# Pairing a minibinder with a Methylobacterium outer membrane protein

A β-strand edge offers backbone hydrogen bonds, but a partner must also accommodate the charged, polar and oily side chains around it. That is the problem this Methylobacterium outer membrane protein poses for a 90-residue minibinder.

Target sequence: MTGEYRYSTGLRGSEYYKGPEFDNGLGSYGVNKSSSNFDSAVVLANAYFDLGTWYGITPFIGGGVGYAFNHVSGYSTNQQFTSPTYAYDYGNPIYDCKCGQAYYNYAPVYDSNGNPVYNTNSGSKFYKSKTSGSFAWALHAGLAYDVSDALKIEVAYRYLNLGKAETGPGFVPCCTGSLQAIKVKDIEAHDVKIGLRYYLGGLVAAPLPPLMPEPIPGPLVRKY

Starting binder: GLSLTLTIEIRFQRMEVEEYDDDDDENDPLVRELRELVEKIKEDDDDEARARLKQILLQHPEYRQKVFNLFVQPRLYNPSVEIQVSLHPN

Structure prediction before any mutation:
């Protein structure tokens, strides 16, 4: 069993959308930008299998299962959506959450040159933090290399699946009411770990014989 | 005996948000159809669903922003690096 604390600040994402309604560039388009912080306490039980040794190199694979306490904080989104003005927009109120005021879109469908007029809407949503527990699992693959009697190297990759989490309730600035919490899935990590051990021979005064066998050093990167 | 251990760890973190559902969406039969079409496009890259979606959006341009919201599935990433140096007795 191993215990681990992970944190990541400033996770960011962008999703771009281009509408299918026109092939000649007259359709709608949008951008969603999101950000969040994430931290987690994870407990895993791992097992590893050596695949054989060739030229001092020992490939290995492994897996693990356990549980994670996932904390999502500071999740927010900003959306911008641009579309051509259509006659159905003319004179209709556009409600925004600038403290409950509405305004009206009177933009023409076409400008004086016959080009379409576009409108852009934007808005932000913010969500409270929450901690959620989830099943966690991992896959490991790596190489152990005995370069010499004095130098050992180990390199490993871990895929870590931390499962799911939720945010707290959300809100839009200047608006009353709350938004339903957002569910987060496929919380994943890809970790590369490199370990190097060098033995400092000849730096020790002549030792007395040990009364017990000397302990074997543990693996550089593999944790059980 | 003494040994020196150096460990470097590079971490990539990601997470995916489930699709947004607005409460008022479930009472509109056209929104249900749009949701099905978007799902087919996301899962199967279905050309027939794309053509139908285009047809609906040309007839009902007020739904353009709703369709954008149905496609949004935020995926968030960052990398980090950790370095540890240790001195161990044998």
């Amino acid at each position: 069993m191993t215990g681990e604390y992970r944190y990541s600040t400033g996770l960011r994402g962008s999703e771009y959308y281009k509408g299918p309604e026109f092939d000649n560039g007259l359709g709608s388009y949008g951008v969603n930008k999101s950000s969040s912080n994430f931290d987690s306490a994870v407990v895993l039980a791992n097992a590893y299998f050596d695949l054989g040794t060739w030229y001092g190199i020992t490939p290995f694979i492994g897996g693990g299962v356990g549980y994670a306490f996932n904390h999502v904080s500071g999740y927010s989104t900003n959306q911008q959506f641009t579309s051509p003005t259509y006659a159905y927009d003319y004179g209709n109120p556009i409600y925004d959450c600038k403290c409950g005021q509405a305004y009206y879109n009177y933009a023409p469908v076409y400008d004086s040159n016959g080009n379409p007029v576009y409108n852009t809407n934007s808005g932000s949503k913010f969500y409270k933090s929450k901690t959620s527990g989830s099943f966690a699992w991992a896959l490991h693959a790596g190489l152990a290399y005995d370069v010499s009697d004095a130098l050992k190297i180990e390199v490993a990759y871990r895929y870590l699946n931390l499962g799911k989490a939720e945010t707290g309730p959300g809100f839009v600035p200047c608006c009353t009411g709350s938004l339903q919490a957002i569910k987060v899935k496929d919380i994943e990590a890809h970790d590369v770990k490199i370990g190097l051990r060098y033995y400092l021979g000849g730096l020790v005064a002549a030792p007395l014989p040990p009364l017990m066998p000397e302990p074997i050093p543990g693996p550089l990167v593999r944790k059980y | 005996g003494l040994s020196l251990t150096l460990t470097i760890e590079i971490r990539f973190q990601r997470m995916e948000v489930e699709e947004y559902d607005d409460d008022d969406d479930e009472n509109d039969p056209l929104v249900r159809e749009l949701r099905e079409l978007v799902e087919k496009i996301k899962e199967d890259d279905d050309d027939e669903a794309r053509a139908r979606l285009k047809q609906i959006l040309l007839q009902h341009p007020e739904y353009r922003q709703k369709v954008f919201n149905l496609f949004v599935q935020p995926r968030l990433y960052n990398p980090s690096v950790e370095i540890q140096v240790s001195l161990h007795p044998n």

All structures here are computed, so every effect on binding is a prediction rather than a measurement. Each trial modifies the parent, the best design so far. Residues belong to the binder unless assigned to the target.

## Trial 1: L2I/L4I/R14H

Problem: What does L2I/L4I/R14H, all in strand 1, do?

Solution: The predicted effect is neutral, and the parent stays. Salt bridges from R14 to target E188 and from K54 to target D23 disappear, suggesting neither is essential. All three positions keep their backbone hydrogen bonds.

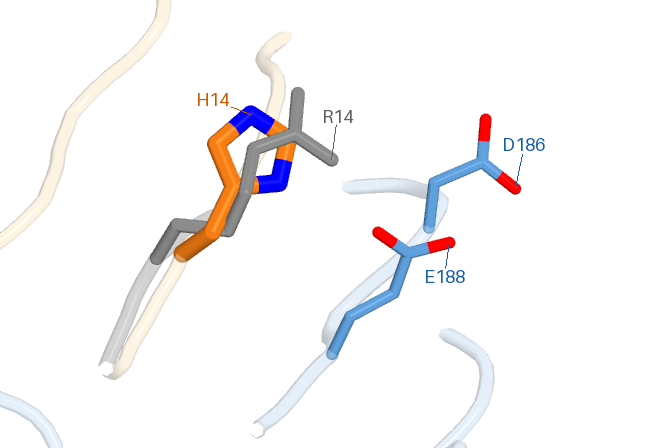
R14H beside target D186 and E188, with the old side chain gray, the new one orange and target residues blue. In every panel, a dashed line is a polar contact in that particular model; only those that persist from model to model count as bonds in the text.

## Trial 2: V17Y/V67W/F68L

Problem: How does V17Y/V67W/F68L, in strand 1 and helix 4, fare?

Solution: It ranks far lower, with no reliable pose. In the parent, V17 meets target Y75 and I182, while F68 lies against a patch including target Y17, V31 and F81. Crowding or lost aromatic packing could be responsible.

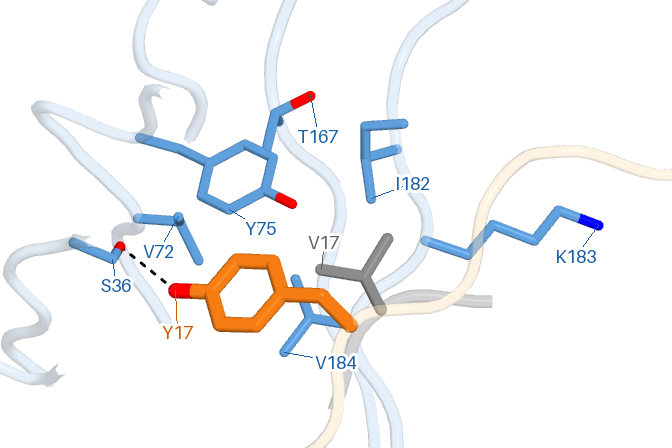
V17Y near target Y75, I182 and V184.

## Trial 3: S3I/E18W/K54H

Problem: What follows from S3I/E18W/K54H, in strand 1 and helix 3?

Solution: The predicted effect is negative. The strand positions keep their partners, but H54, L57 and L58 no longer touch target E21, suggesting a looser fit against that acidic loop.

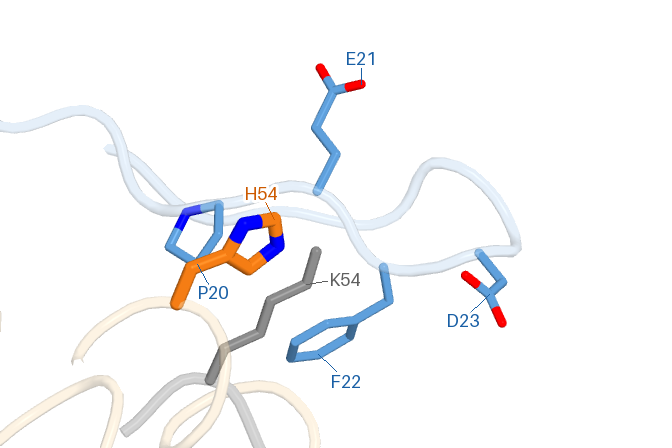
K54H beside target P20, E21 and D23.

## Trial 4: E9Q/E16Q/R64E

Problem: Where does E9Q/E16Q/R64E, which alters three charges, rank?

Solution: It ranks lower. The glutamines remove like-charge pairings along strand 1. In helix 4, however, E64 trades arginine's salt bridge with target E21 for hydrogen bonds to target Y17 and S28, possibly a poor exchange.

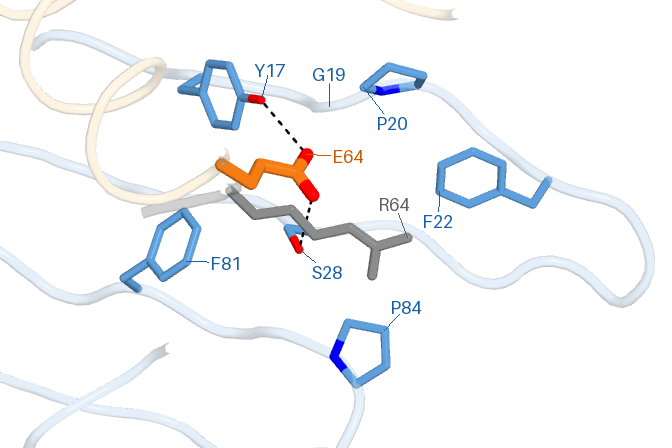
R64E near target Y17, S28 and F81.

## Trial 5: R11E/E16N/L76S

Problem: What happens with R11E/E16N/L76S, spanning both strands?

Solution: The variant ranks far lower and cannot be placed confidently. The parent's L76, in strand 2, nestles among target L11, R12, S34, S35, S36 and Y75. Serine may be too small and polar there, though its effect is not isolated.

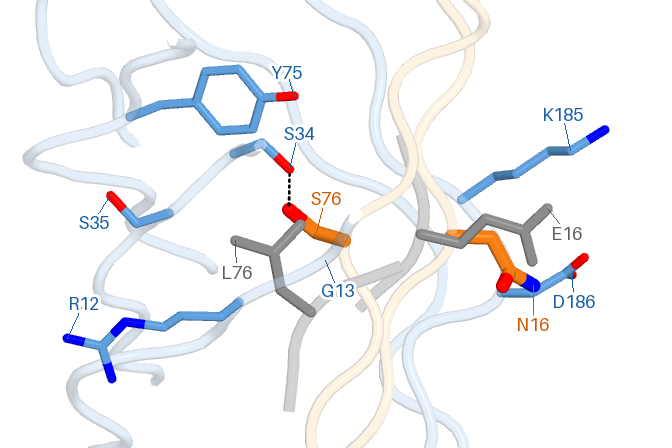
L76S and E16N with target R12, Y75, K185 and D186.

## Trial 6: L58K/Q73E/L76K

Problem: How does adding charges through L58K/Q73E/L76K turn out?

Solution: The predicted effect is strongly negative, and no dependable pose emerges. L58 originally touches target E21, while Q73 only grazes the target. Burying a charge in the L76 site is one plausible cost.

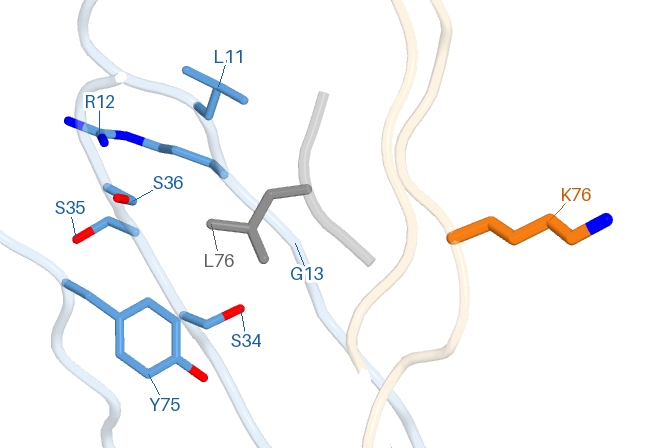
L76K, overlaid on the parent's pose, among target L11, R12, S35 and Y75.

## Trial 7: E9D/P61Y/R64V

Problem: What comes of E9D/P61Y/R64V, in strand 1 and helix 4?

Solution: It ranks far lower. D9 still faces acidic target D191, and Y61 retains contact with target Y86. V64 keeps target F81 but cannot form the salt bridge to target E21, a likely contributor.

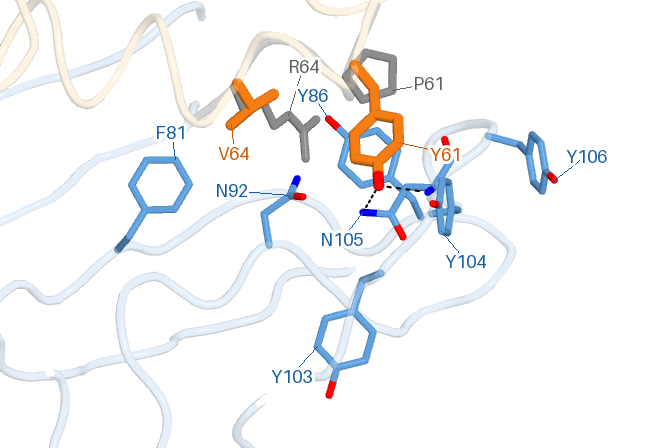
P61Y and R64V near target F81 and Y86, with the parent overlaid on the variant's pose.

## Trial 8: Y20P/D24E/N78Q

Problem: How does Y20P/D24E/N78Q compare with the parent?

Solution: It ranks higher and becomes the parent. Loop residue P20 rests on target Q180 and I182, where tyrosine made little contact. In strand 2, the longer amide of Q78 adds a hydrogen bond to target S8. Either could help, while E24 has no lasting contact.

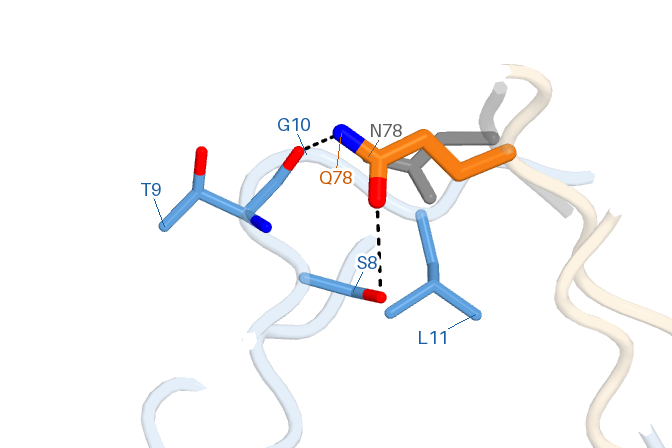
N78Q beside target S8, T9 and L11.

## Trial 9: T7I/D21P/D23P

Problem: What is the effect of T7I/D21P/D23P?

Solution: The predicted effect is positive, so these substitutions also carry forward. Contacts explain little: I7, in strand 1, meets target K193 as threonine did, and both prolines merely brush target Q180. Isoleucine may better suit lysine's hydrocarbon stem, or the prolines may stiffen the chain.

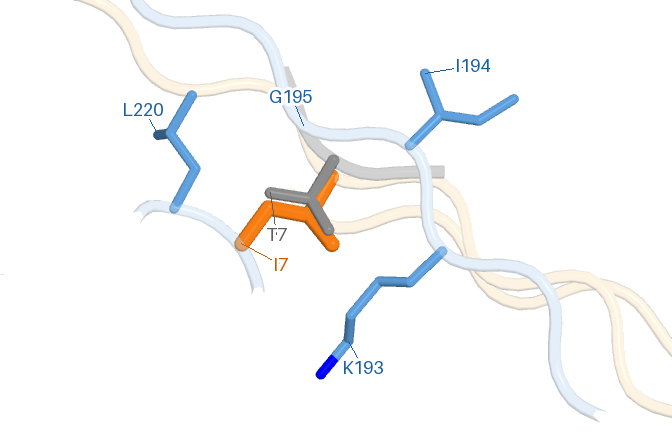
T7I near target K193, I194 and L220.

## Trial 10: L2M/L4F/R75H

Problem: Where does L2M/L4F/R75H, on the two strands, land?

Solution: It ranks about level with the parent, which is retained. Hydrogen bonds to target L200, Y198 and E15 persist. They use the binder's backbone, which probably explains the tolerance.

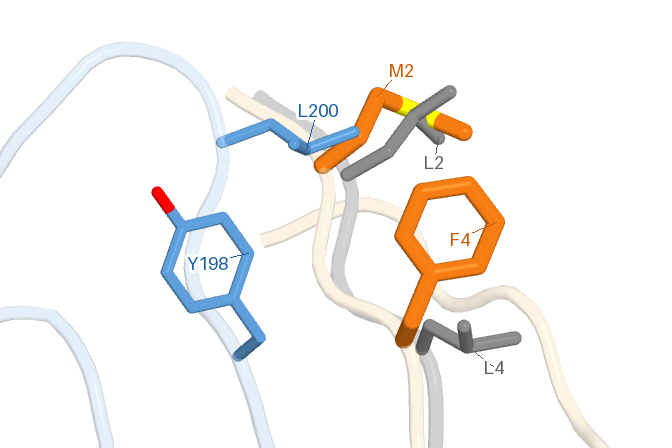
L4F and L2M beside target Y198 and L200.

## Trial 11: E62I/F68L/Q78F

Problem: What does E62I/F68L/Q78F, in helix 4 and strand 2, bring?

Solution: A strongly negative predicted effect results. The smaller L68 loses target G30 and V31, and nonpolar F78 gives up hydrogen bonds to target S8 and T9. Both losses may matter; position 62 stays off the interface.

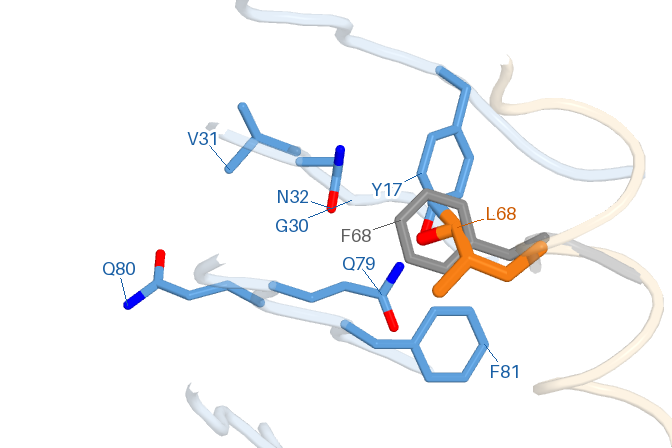
F68L among target Y17, G30, V31 and F81.

## Trial 12: Q13R/R14H/L87A

Problem: How do the strand substitutions Q13R/R14H/L87A fare?

Solution: Together they rank far lower. R13 replaces a hydrogen bond to target R6 with a nearby positive charge. Repulsion is the leading suspect, since R14H appears tolerated in trial 1 and L87 hardly reaches the target.

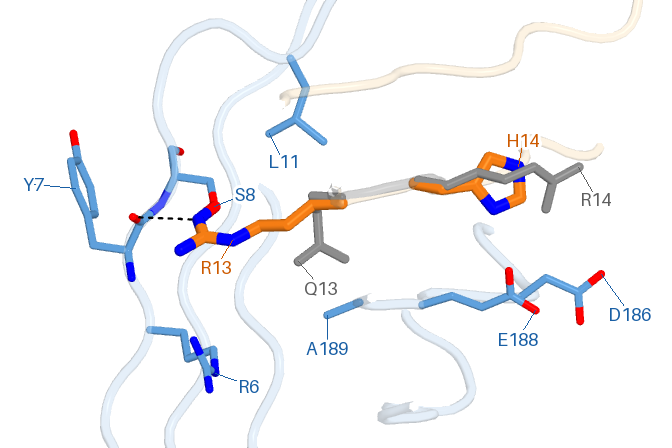
Q13R and R14H near target R6, S8 and E188.

## Trial 13: L53I/K54N/L76M

Problem: What results from L53I/K54N/L76M, in helix 3 and strand 2?

Solution: The design ranks lower. M76 keeps leucine's partners, whereas I53 loses target P20 and N54 loses target E21. Other helix residues also stop packing against target E21, pointing to that loop as the likelier cause.

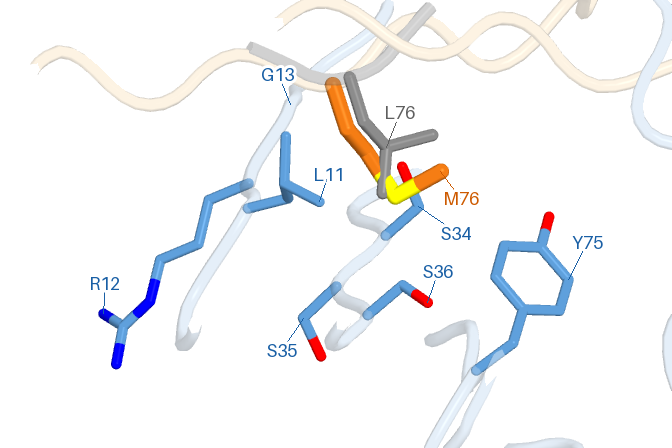
L76M among target L11, R12, S35 and Y75.

## Trial 14: E9L/E19I/R64V

Problem: What happens when E9L/E19I/R64V swaps charges for hydrocarbon?

Solution: The predicted effect is negative. L9 removes an acid near target E4 and D191, but salt bridges from loop residue E19 to target K125 and from R64 to target E21 vanish, perhaps outweighing that relief.

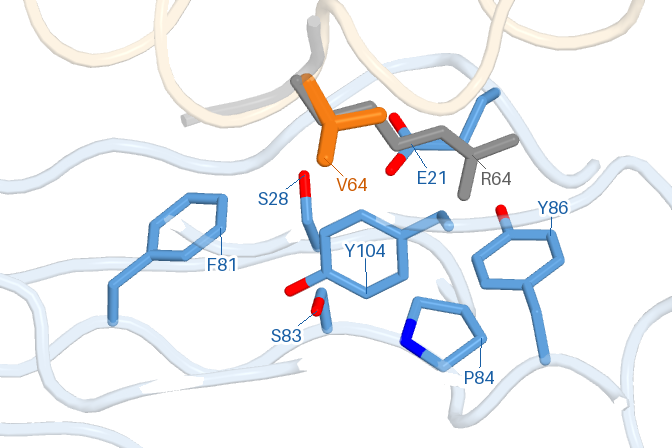
R64V near target E21, S28 and F81.

## Trial 15: E26L/L30I/E82S

Problem: How does E26L/L30I/E82S, in helices 1 and 2 and strand 2, rank?

Solution: The ranking is essentially unchanged, and the parent stays. None of these positions holds a steady target contact before or after.

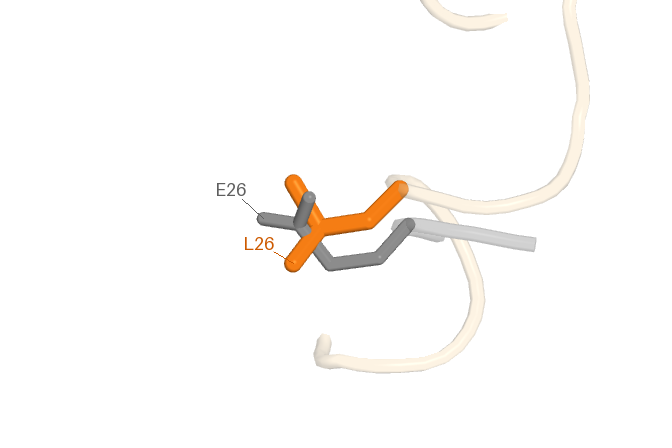
E26L, with no target residue close enough to draw.

## Trial 16: L57I/R64H/R75K

Problem: What does L57I/R64H/R75K change?

Solution: Its predicted effect is negative. H64 offers target E21 a hydrogen bond in place of a salt bridge, and branched I57, in helix 3, loses target P20. Either could be costly. K75 preserves the backbone bond to target E15.

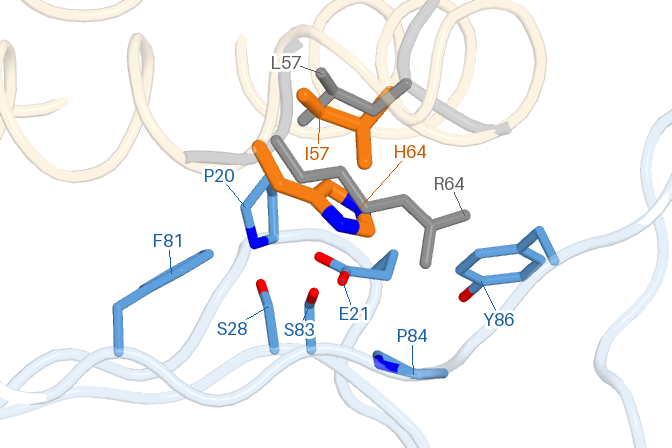
R64H and L57I beside target P20, E21 and F81.

## Trial 17: Q13N/V17H/Q65I

Problem: Where does Q13N/V17H/Q65I, in strand 1 and helix 4, stand?

Solution: It ranks far lower. The shorter N13 still bonds to target R6 but no longer reaches target L11, F38 or the E188 backbone. H17 brings polarity to a hydrophobic patch, and I65 loses a hydrogen bond to target N121. These possible costs cannot be separated.

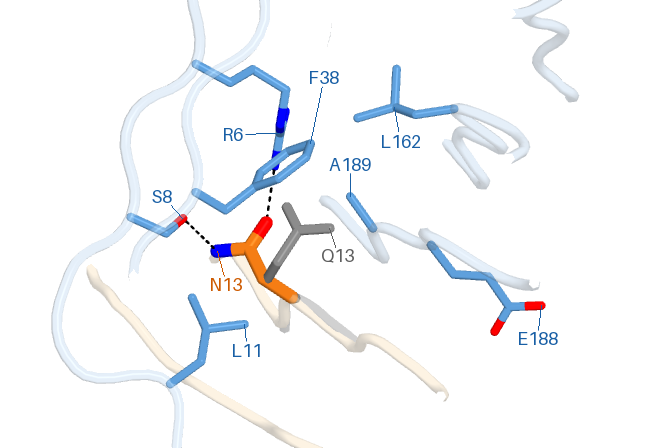
Q13N near target R6, S8, F38 and E188.

## Trial 18: P20Y/Q73R/Q78P

Problem: How does P20Y/Q73R/Q78P, in two loops and strand 2, perform?

Solution: The predicted effect is strongly negative. Y20 shifts from target Q180 and I182 to target E166 and A181, and R73 sits near positively charged target K185. P78 forfeits the hydrogen bonds to target S8 and T9 and may distort its strand.

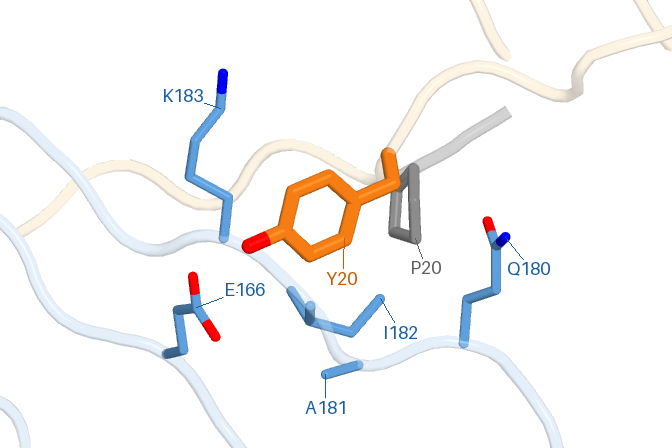
P20Y near target E166, Q180, A181 and I182.

## What this target wants

The best design comes from trial 9. It carries T7I/Y20P/D21P/D23P/D24E/N78Q and ranks far higher than the start, with a confidently predicted interface.

Final binder: GLSLTLIIEIRFQRMEVEEPPDPEDENDPLVRELRELVEKIKEDDDDEARARLKQILLQHPEYRQKVFNLFVQPRLYQPSVEIQVSLHPN

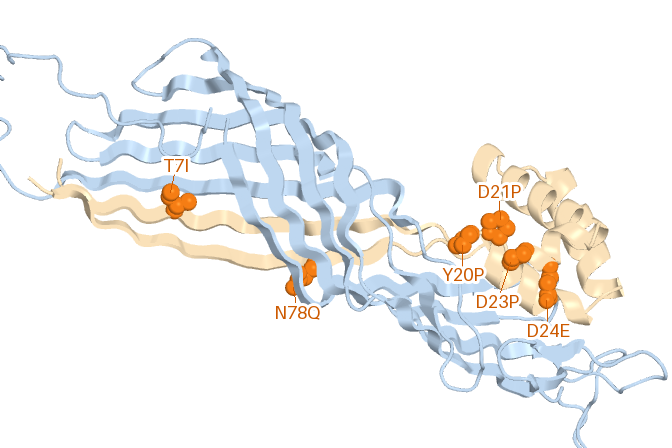
The final complex, with the target pale blue, the binder pale orange and side chains that differ from the start as orange spheres.

The predictions favor a long strand whose even positions, 2 through 18, pair backbone to backbone with the target between L200 and K183. Side-chain preferences are inferences, because every substitution comes in a group.

Glutamine appears to have the right reach and polarity at 13, for target R6 and E188, and at 78, for target S8 and T9. Packing favors aromatic F68 against target Y17 and F81, aliphatic L76 by target L11 and Y75, and compact V17 and P20 by target I182. The target loop bearing P20 and E21 suits L53, L57 and the long, basic K54 and R64. I7, P21 and P23 are favored as a set.

The predictions argue against positive charge facing target R6, a smaller side chain at 68, serine or lysine at 76, bulky rings at 17, and giving up the hydrogen bonds at 78 or the salt bridge at 64.